The target is ECF RNA polymerase sigma-E factor.

Target sequence: MLLYLEDKQLVKRMLTGDQRAFDQFFTENFQRLYRFALSRVPDDPESCKEIVNSALGKAIRNLHKFRGEAALFTWLCAICRNEISDWLERQGRYREHIVLTEDFPEIRAAVDSFQTPLADDPEWNMQRQEFVRLIHVALDRLPARYGDALEWKYIEGYSIREIAGRMGIGEEAVQSLLARARRAFHDVYGSLTQDMGSRVST

Starting minibinder sequence: GGNFTPEEEREYFDNAFEAYEEFSRQLLWEVVQFLVENKGRDEEEPDRRYQAFLKEAFRMLREFWQGFKDEWERLK

Predicted starting complex, target first:
Amino acid sequence: MLLYLEDKQLVKRMLTGDQRAFDQFFTENFQRLYRFALSRVPDDPESCKEIVNSALGKAIRNLHKFRGEAALFTWLCAICRNEISDWLERQGRYREHIVLTEDFPEIRAAVDSFQTPLADDPEWNMQRQEFVRLIHVALDRLPARYGDALEWKYIEGYSIREIAGRMGIGEEAVQSLLARARRAFHDVYGSLTQDMGSRVST
Amino acid sequence: GGNFTPEEEREYFDNAFEAYEEFSRQLLWEVVQFLVENKGRDEEEPDRRYQAFLKEAFRMLREFWQGFKDEWERLK
């Protein structure tokens, strides 16, 4: 029996609350799983975003059941396939549910062969740099505490504990602040895309 | 307006998706923390709170993405 020991170690670390293990898990699987969902429901990318997050939430809840007998991504795809089937059922698309639940080796092979590392893609890296620039501009328009917290958490990758130390407040207070800051960022980032669109449209 | 190329539209939504991905990362990390805090417990109340948290998180993610879509419609 083949065991995927690196995947098992990653899962074991996640179950102890290791944030770096979680970040690796997320970075390696989120976009791949989104593309898996989109290949099956190409007409509804918005729902695919929700499906991927639902599948990842369910996978995290069930991490203790991962035995390393398949690759972690294969295991995630099985969960995601079930989420897609449930979503199609709620939409009254039972015929598509039947087709999607069938295992098509050609489709599975295509998804499993998707191996373009986003970090190594030059086009992705250029888009990431512009994205980071826009985030910094948006952060400058927020109240300073919101901007600092978001930058430390999402751009510099600091833990909640590290942010709490920098701000001189409790970890629970940092989590509450981040929730409010994310909402404020949504509003400000929308305004920035309007300003950027004006420059682009001329 | 209608002055945007398909490439410019793709770049806009690719950048928006990156922000959405980062927001998803934060919310799913909170899911991991909840799991660790409730490890080894076989109770319905943690499961119900977990499901309620996910429902709220999905609402927040939907609103987050909708913000980018609304701004794009204003730009067009």

All structures and binding effects described here are computed, not measured.

What happens when Tyr20→Arg is made in the binder's first helix?

Prediction: The variant scores far below the starting design, which remains the running best. Tyr20 lies against the target's Phe30 and Lys49 and hydrogen-bonds to its Asn53. With arginine, the binder cannot be placed reliably. Losing the aromatic ring and bringing a positive charge near Lys49 may both contribute.

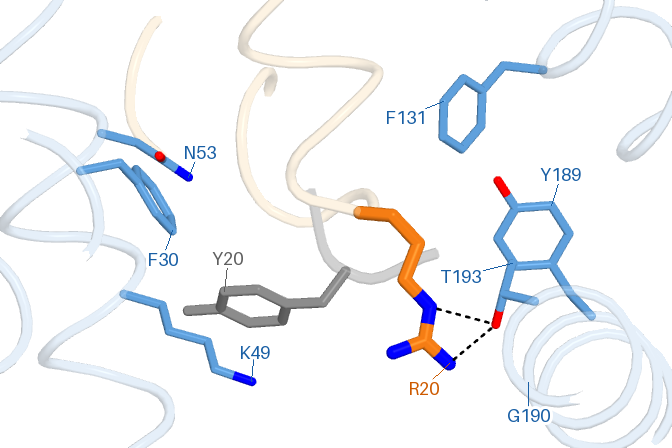
Tyr20→Arg, with the old side chain in gray, the new one in orange and target residues, including Phe30, Lys49 and Asn53, in blue. In every panel, a dashed line is a polar contact in that particular model; some don't hold up in repeat predictions, and the text doesn't count them.

How does the binder fare with Arg10→Gln and Asp47→Tyr together?

Prediction: Predicted affinity is about the same, and neither substitution is kept. Position 10, in the first helix, has no lasting contact with the target either way. In the second helix, Asp47 forms a salt bridge with target Arg61, whereas tyrosine rests against that residue. The binder shifts and its Phe64 meets target Arg182, so new packing may offset the lost charge pair.

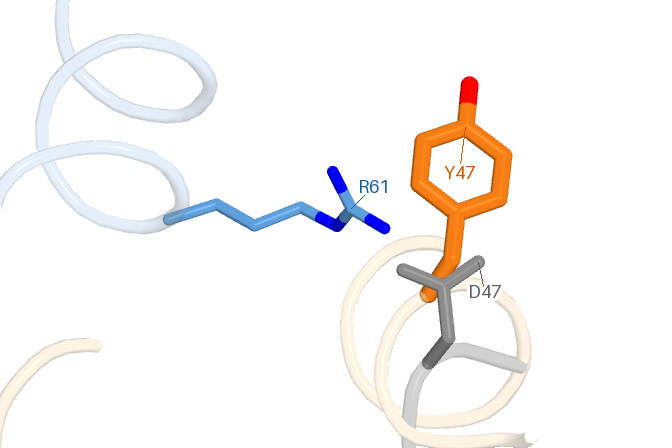
Asp47→Tyr beside target Arg61, with the old binder laid onto the new pose.

What does Tyr20→Asp do in the binder's first helix?

Prediction: It is expected to hurt greatly and is dropped. No dependable binding geometry emerges to replace the tyrosine's contacts with target Phe30, Lys49 and Asn53. Since both a positive and a negative side chain fare badly here, the likelier cause is loss of the tyrosine itself, which offers a flat packing surface and a hydrogen-bonding group together.

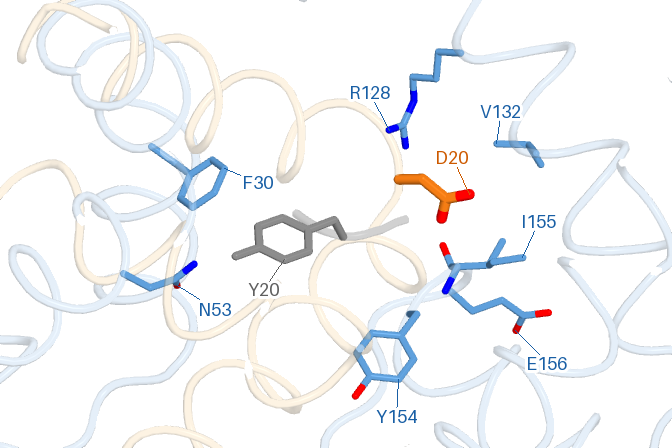
Tyr20→Asp, laid onto the earlier design's pose, with target residues including Phe30 and Asn53.

What if the binder takes Ala19→Ile and Tyr50→Thr?

Prediction: The pair scores level with the running best and is set aside. Ala19, in the first helix, only grazes target Phe131 and Phe185, and isoleucine finds no regular partner. In the second helix, threonine keeps Tyr50's contact with target Arg61 but loses its hydrogen bond to the backbone of target Gly57. The binder moves, bringing its Gln51 against Arg61 and its Trp65 against target Glu46, which may compensate.

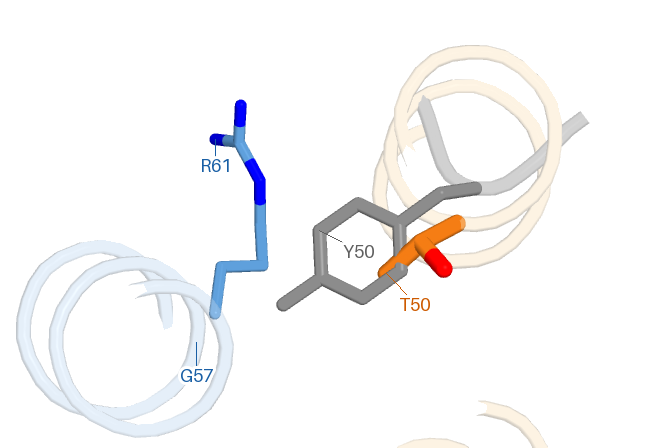
Tyr50→Thr with target Gly57 and Arg61.

How do Asn15→Ile and Phe58→Tyr affect the binder?

Prediction: They are expected to make little difference, so the starting design stays. In the first helix, isoleucine gives up Asn15's faint contact with target Tyr189. In the second, tyrosine sits against target Asn53 and Ser54 as Phe58 does and adds a hydrogen bond to the Asn53 backbone. The pose changes and binder Trp65 reaches target Glu46, but these additions bring no evident net benefit.

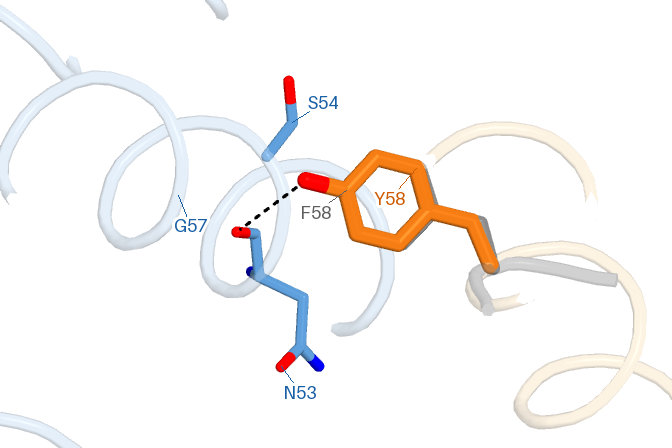
Phe58→Tyr with target Asn53, Ser54 and Gly57, the old binder overlaid on the new pose.

What comes of pairing Val31→Leu with Phe53→Leu in the binder?

Prediction: Predicted affinity is higher, and this variant becomes the running best. Val31, in the first helix, just brushes target Ile60, while Phe53, in the second, has no consistent target contact. Neither leucine engages the target steadily. The binder repositions and its Trp65 meets target Glu46, but that also happens in variants with no gain. The contacts do not explain the result. A better fit between the binder's helices is possible, and neither substitution can be credited alone.

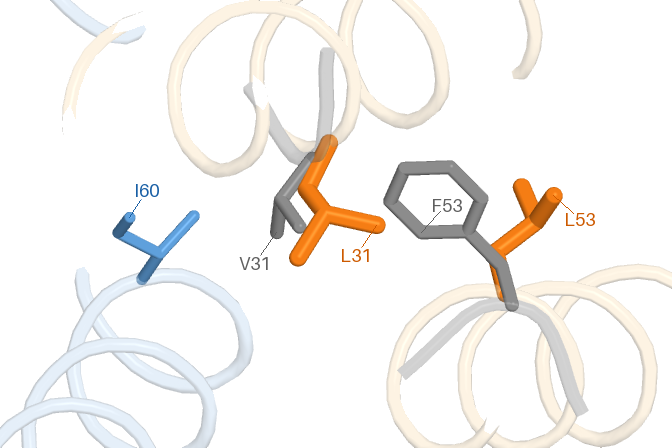
Val31→Leu and Phe53→Leu, shown with target Ile60.

With both leucines in place, what is the effect of Pro46→Val in the binder's second helix?

Prediction: It is expected to help and is carried into the running best. Proline makes no stable target contact, and valine only skims target Arg61. Nearby, however, binder Glu43 gains a salt bridge to Arg61, and binder Tyr50 settles against target Gly57. Proline constrains the backbone and lacks an amide hydrogen, so replacing it may let this part of the helix present its side chains better.

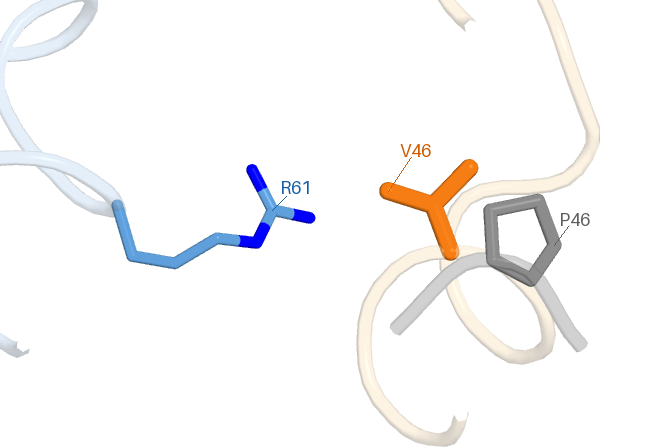
Pro46→Val beside target Arg61.

Where does Trp29→Tyr, in the first helix, leave the binder?

Prediction: It scores about even with the running best and is not adopted. Tryptophan covers the target's loop residues Gly17 and Asp18 and its helical residues Gln19 and Phe22. Tyrosine stays against Gln19 and Phe22 and hydrogen-bonds to the Gly17 backbone, so a smaller aromatic ring seems sufficient.

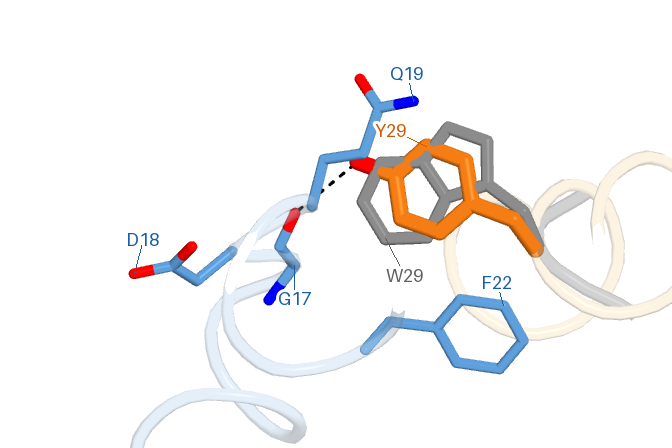
Trp29→Tyr with target Gly17, Asp18, Gln19 and Phe22.

What about Leu28→Met in the same binder helix?

Prediction: Predicted affinity is essentially unchanged, and leucine stays. Leu28 fits a hydrophobic patch formed by target Phe22, Phe26, Leu56 and Ile60. Methionine, also nonpolar, covers that patch and extends to target Asn53. Elsewhere, binder Phe17 gains contact with target Gln31 while binder Ser24 loses target Phe30. The patch appears to accept either side chain.

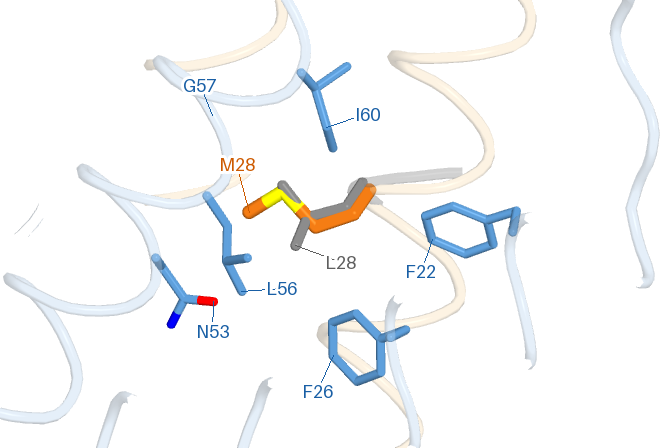
Leu28→Met among target Phe22, Phe26, Asn53, Leu56, Gly57 and Ile60.

How does the binder respond to Glu21→Met in its first helix?

Prediction: The substitution is expected neither to help nor to hurt, and is left out. Both side chains lie along target Phe26, Phe30 and Gln31, but only glutamate hydrogen-bonds to Gln31. Either that bond adds little or methionine's nonpolar surface makes up for it.

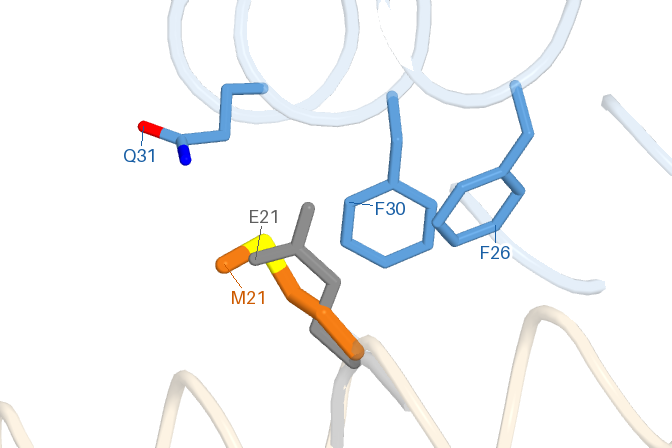
Glu21→Met with target Phe26, Phe30 and Gln31.

What follows from Ser24→Val, a turn further along the binder?

Prediction: The variant scores on a par with the running best, which keeps serine. Valine retains the contacts with target Phe26 and Phe30 but has no hydroxyl for serine's hydrogen bond to target Asn53. As the pose adjusts, binder Leu61 leaves Asn53, and binder Trp65 trades packing against target Glu46 for a hydrogen bond. A greasier surface beside the target's rings may balance the losses.

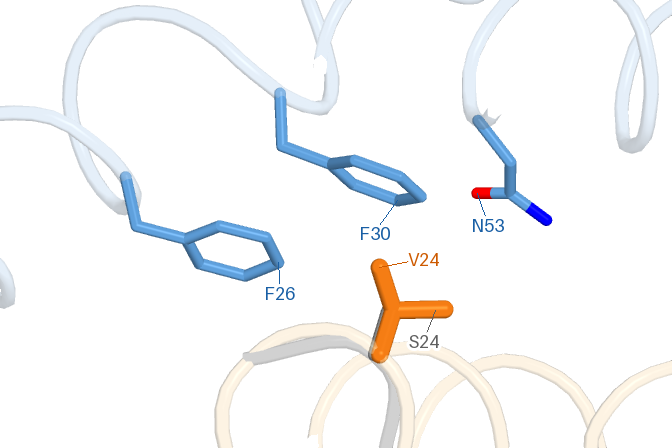
Ser24→Val with target Phe26, Phe30 and Asn53, the old binder superimposed on the new pose.

How does the binder substitution Trp29→Phe compare?

Prediction: Predicted affinity holds about steady, and tryptophan is retained. Phenylalanine keeps target Gln19 and Phe22 but no longer reaches the loop at Gly17 and Asp18, and binder Ser24 parts from target Phe30. As with tyrosine, the useful feature seems to be a ring against Gln19 and Phe22.

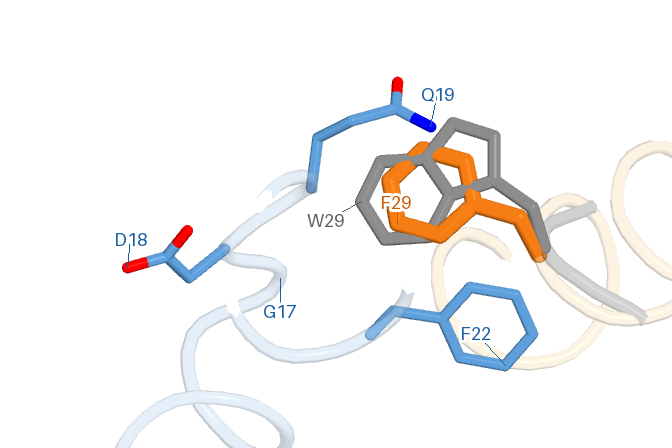
Trp29→Phe with target Gly17, Asp18, Gln19 and Phe22.

What do Glu21→Lys and Lys55→Arg do together in the binder?

Prediction: Their expected effect is neutral, and neither is carried forward. In a shifted pose, Lys21 still lies against target Phe26 and Phe30 and hydrogen-bonds to target Gln31. Position 55, in the second helix, has no persistent target contact with either residue. The tolerated charge reversal suggests that position 21 depends more on a long side chain than on its charge.

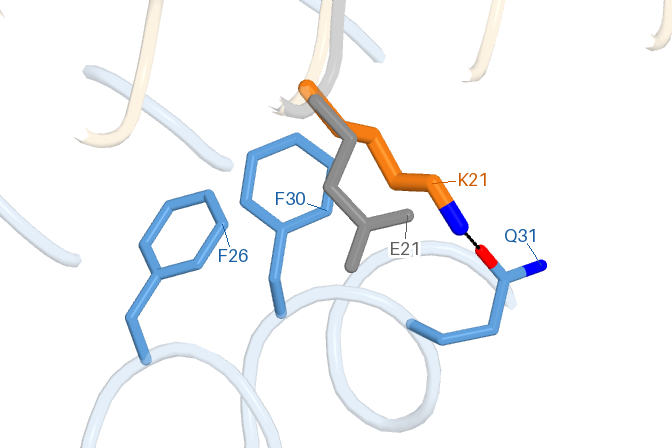
Glu21→Lys with target Phe26, Phe30 and Gln31, the old binder laid onto the new pose.

What is the outcome of Glu43→Gln in the binder's second helix?

Prediction: It scores much like the running best, so glutamate remains. The salt bridge to target Arg61 becomes a hydrogen bond from an uncharged amide of similar size. A polar partner appears adequate here, perhaps because binder Asp47 still supplies Arg61 with a countercharge.

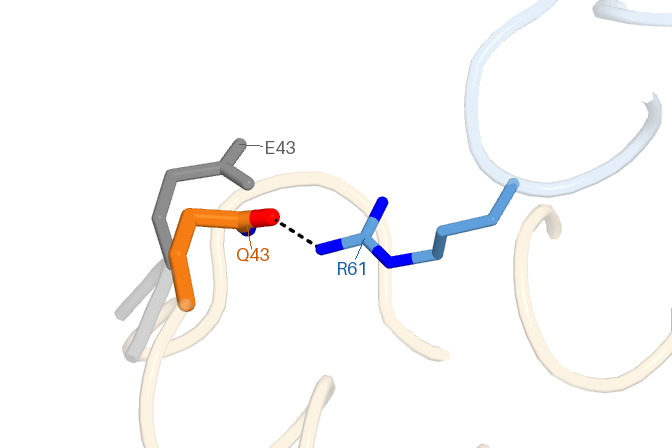
Glu43→Gln beside target Arg61.

What if Glu21→Met and Trp29→Phe are combined in the binder?

Prediction: Predicted affinity is about the same, as it is for each alone, and the pair is not kept. Met21 holds target Phe26, Phe30 and Gln31 without the hydrogen bond. Phe29 contacts target Gly17, Gln19 and Phe22 but not Asp18. Binder Arg25 adds packing against target Asp23, while binder Ser24 loses Phe30. Making these positions less polar shows no advantage.

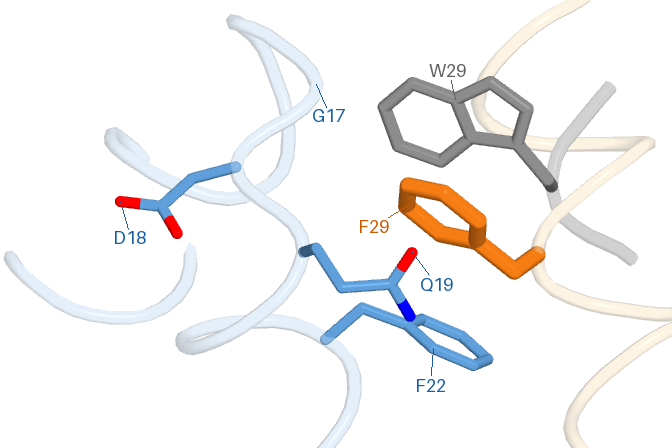
Trp29→Phe in the combined variant, with target Gly17, Asp18, Gln19 and Phe22.

How does a binder with Val32→Thr and Phe58→Trp perform?

Prediction: It roughly ties with the running best, which is unchanged. In the first helix, Val32 sits against target Phe22 and Ile60, whereas the more polar threonine makes only glancing contact with them and with target Met14. Tryptophan meets target Asn53 and Ser54 just as Phe58 does, so its extra bulk finds no new partner. Binder Leu54 loses contact with target Gly57. The two effects could each be small or could cancel.

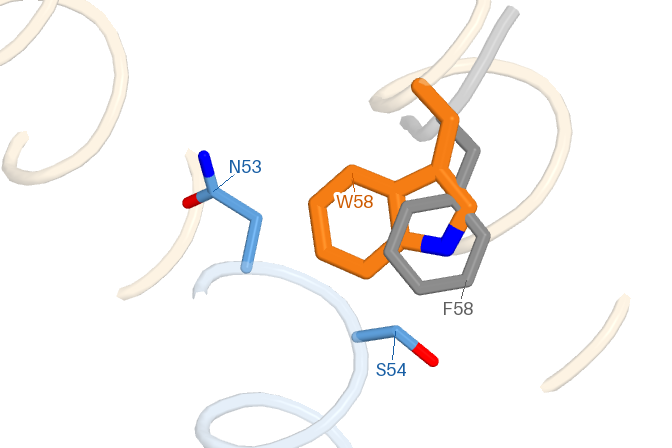
Phe58→Trp with target Asn53 and Ser54.

What happens with Phe17→Ile in the binder's first helix?

Prediction: Predicted affinity is lower, so phenylalanine stays. Its ring spans target Phe30, Tyr34 and Lys49, while isoleucine reaches only Lys49. Binder Glu21 also loses target Phe26, and binder Ser24 loses Phe30. Hydrophobicity alone seems insufficient, probably because a shorter, branched side chain cannot reach the target's aromatic pair.

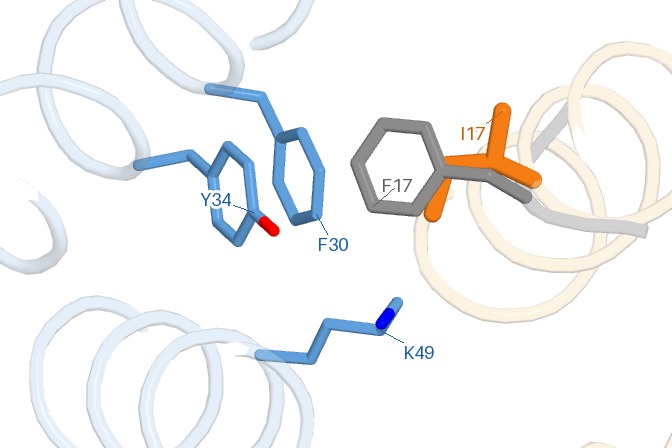
Phe17→Ile with target Phe30, Tyr34 and Lys49.

What results from Phe17→Tyr together with Trp29→Asn in the binder?

Prediction: The pair is expected to hurt and is discarded. Tyrosine preserves the contacts with target Phe30, Tyr34 and Lys49. Asparagine hydrogen-bonds to target Gln19 and touches target Phe22, but gives up tryptophan's cover of Gly17 and Asp18. The binder shifts, its Val36 gaining target Leu15 and its Glu21 losing packing against target Gln31. Since aromatic replacements at position 29 are tolerated, losing that ring is a plausible cause, though a cost from the new hydroxyl at position 17 cannot be excluded.

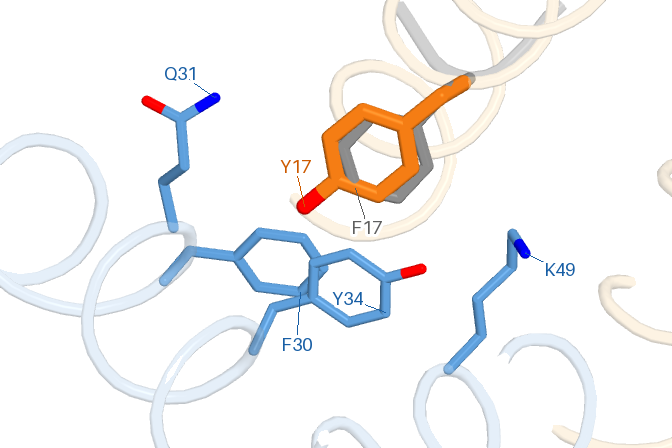
Phe17→Tyr with target Phe30, Gln31, Tyr34 and Lys49.

Which design is best overall?

Prediction: The variant carrying Val31→Leu, Pro46→Val and Phe53→Leu ranks highest, and its predicted affinity is far higher than that of the starting design.

Its sequence: GGNFTPEEEREYFDNAFEAYEEFSRQLLWELVQFLVENKGRDEEEVDRRYQALLKEAFRMLREFWQGFKDEWERLK

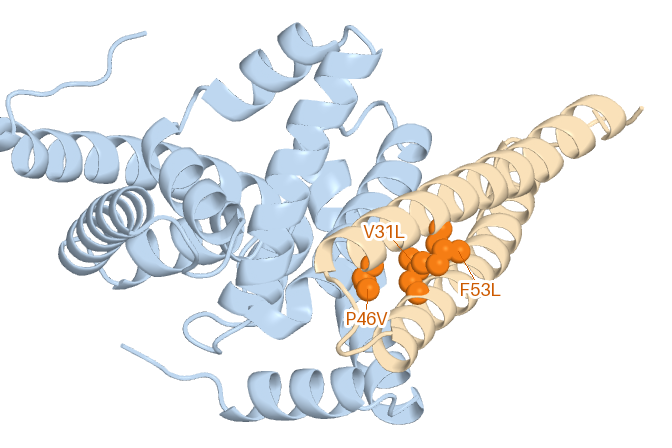
The whole final complex, with the target in pale blue, the binder in pale orange and the side chains from Val31→Leu, Pro46→Val and Phe53→Leu as orange spheres.

What does this target want from a binder?

The predictions favor a first helix that lays aromatic and nonpolar side chains along the target's hydrophobic surface. The clearest preferences are binder Tyr20, against target Lys49 and Asn53, and binder Phe17, against target Phe30, Tyr34 and Lys49. Binder position 28 accepts leucine or methionine for the patch of target Phe22, Phe26, Leu56 and Ile60. Binder position 29 accepts tryptophan, tyrosine or phenylalanine, position 21 takes long side chains of varied charge, and position 24 takes serine or valine.

In the modelled complex, the binder's second helix complements the target's charges: Glu43 and Asp47 pair with target Arg61, Arg62 with target Glu50, and Lys69 with target Glu46. Glutamine serves about as well at binder position 43. The predictions also favor valine over proline at binder position 46 and the two leucines together at 31 and 53, although these residues have little direct contact with the target.

They disfavor arginine or aspartate at binder position 20, isoleucine at 17, and tyrosine at 17 combined with asparagine at 29. An added hydrogen bond or a larger ring is not, by itself, a reason to expect higher affinity.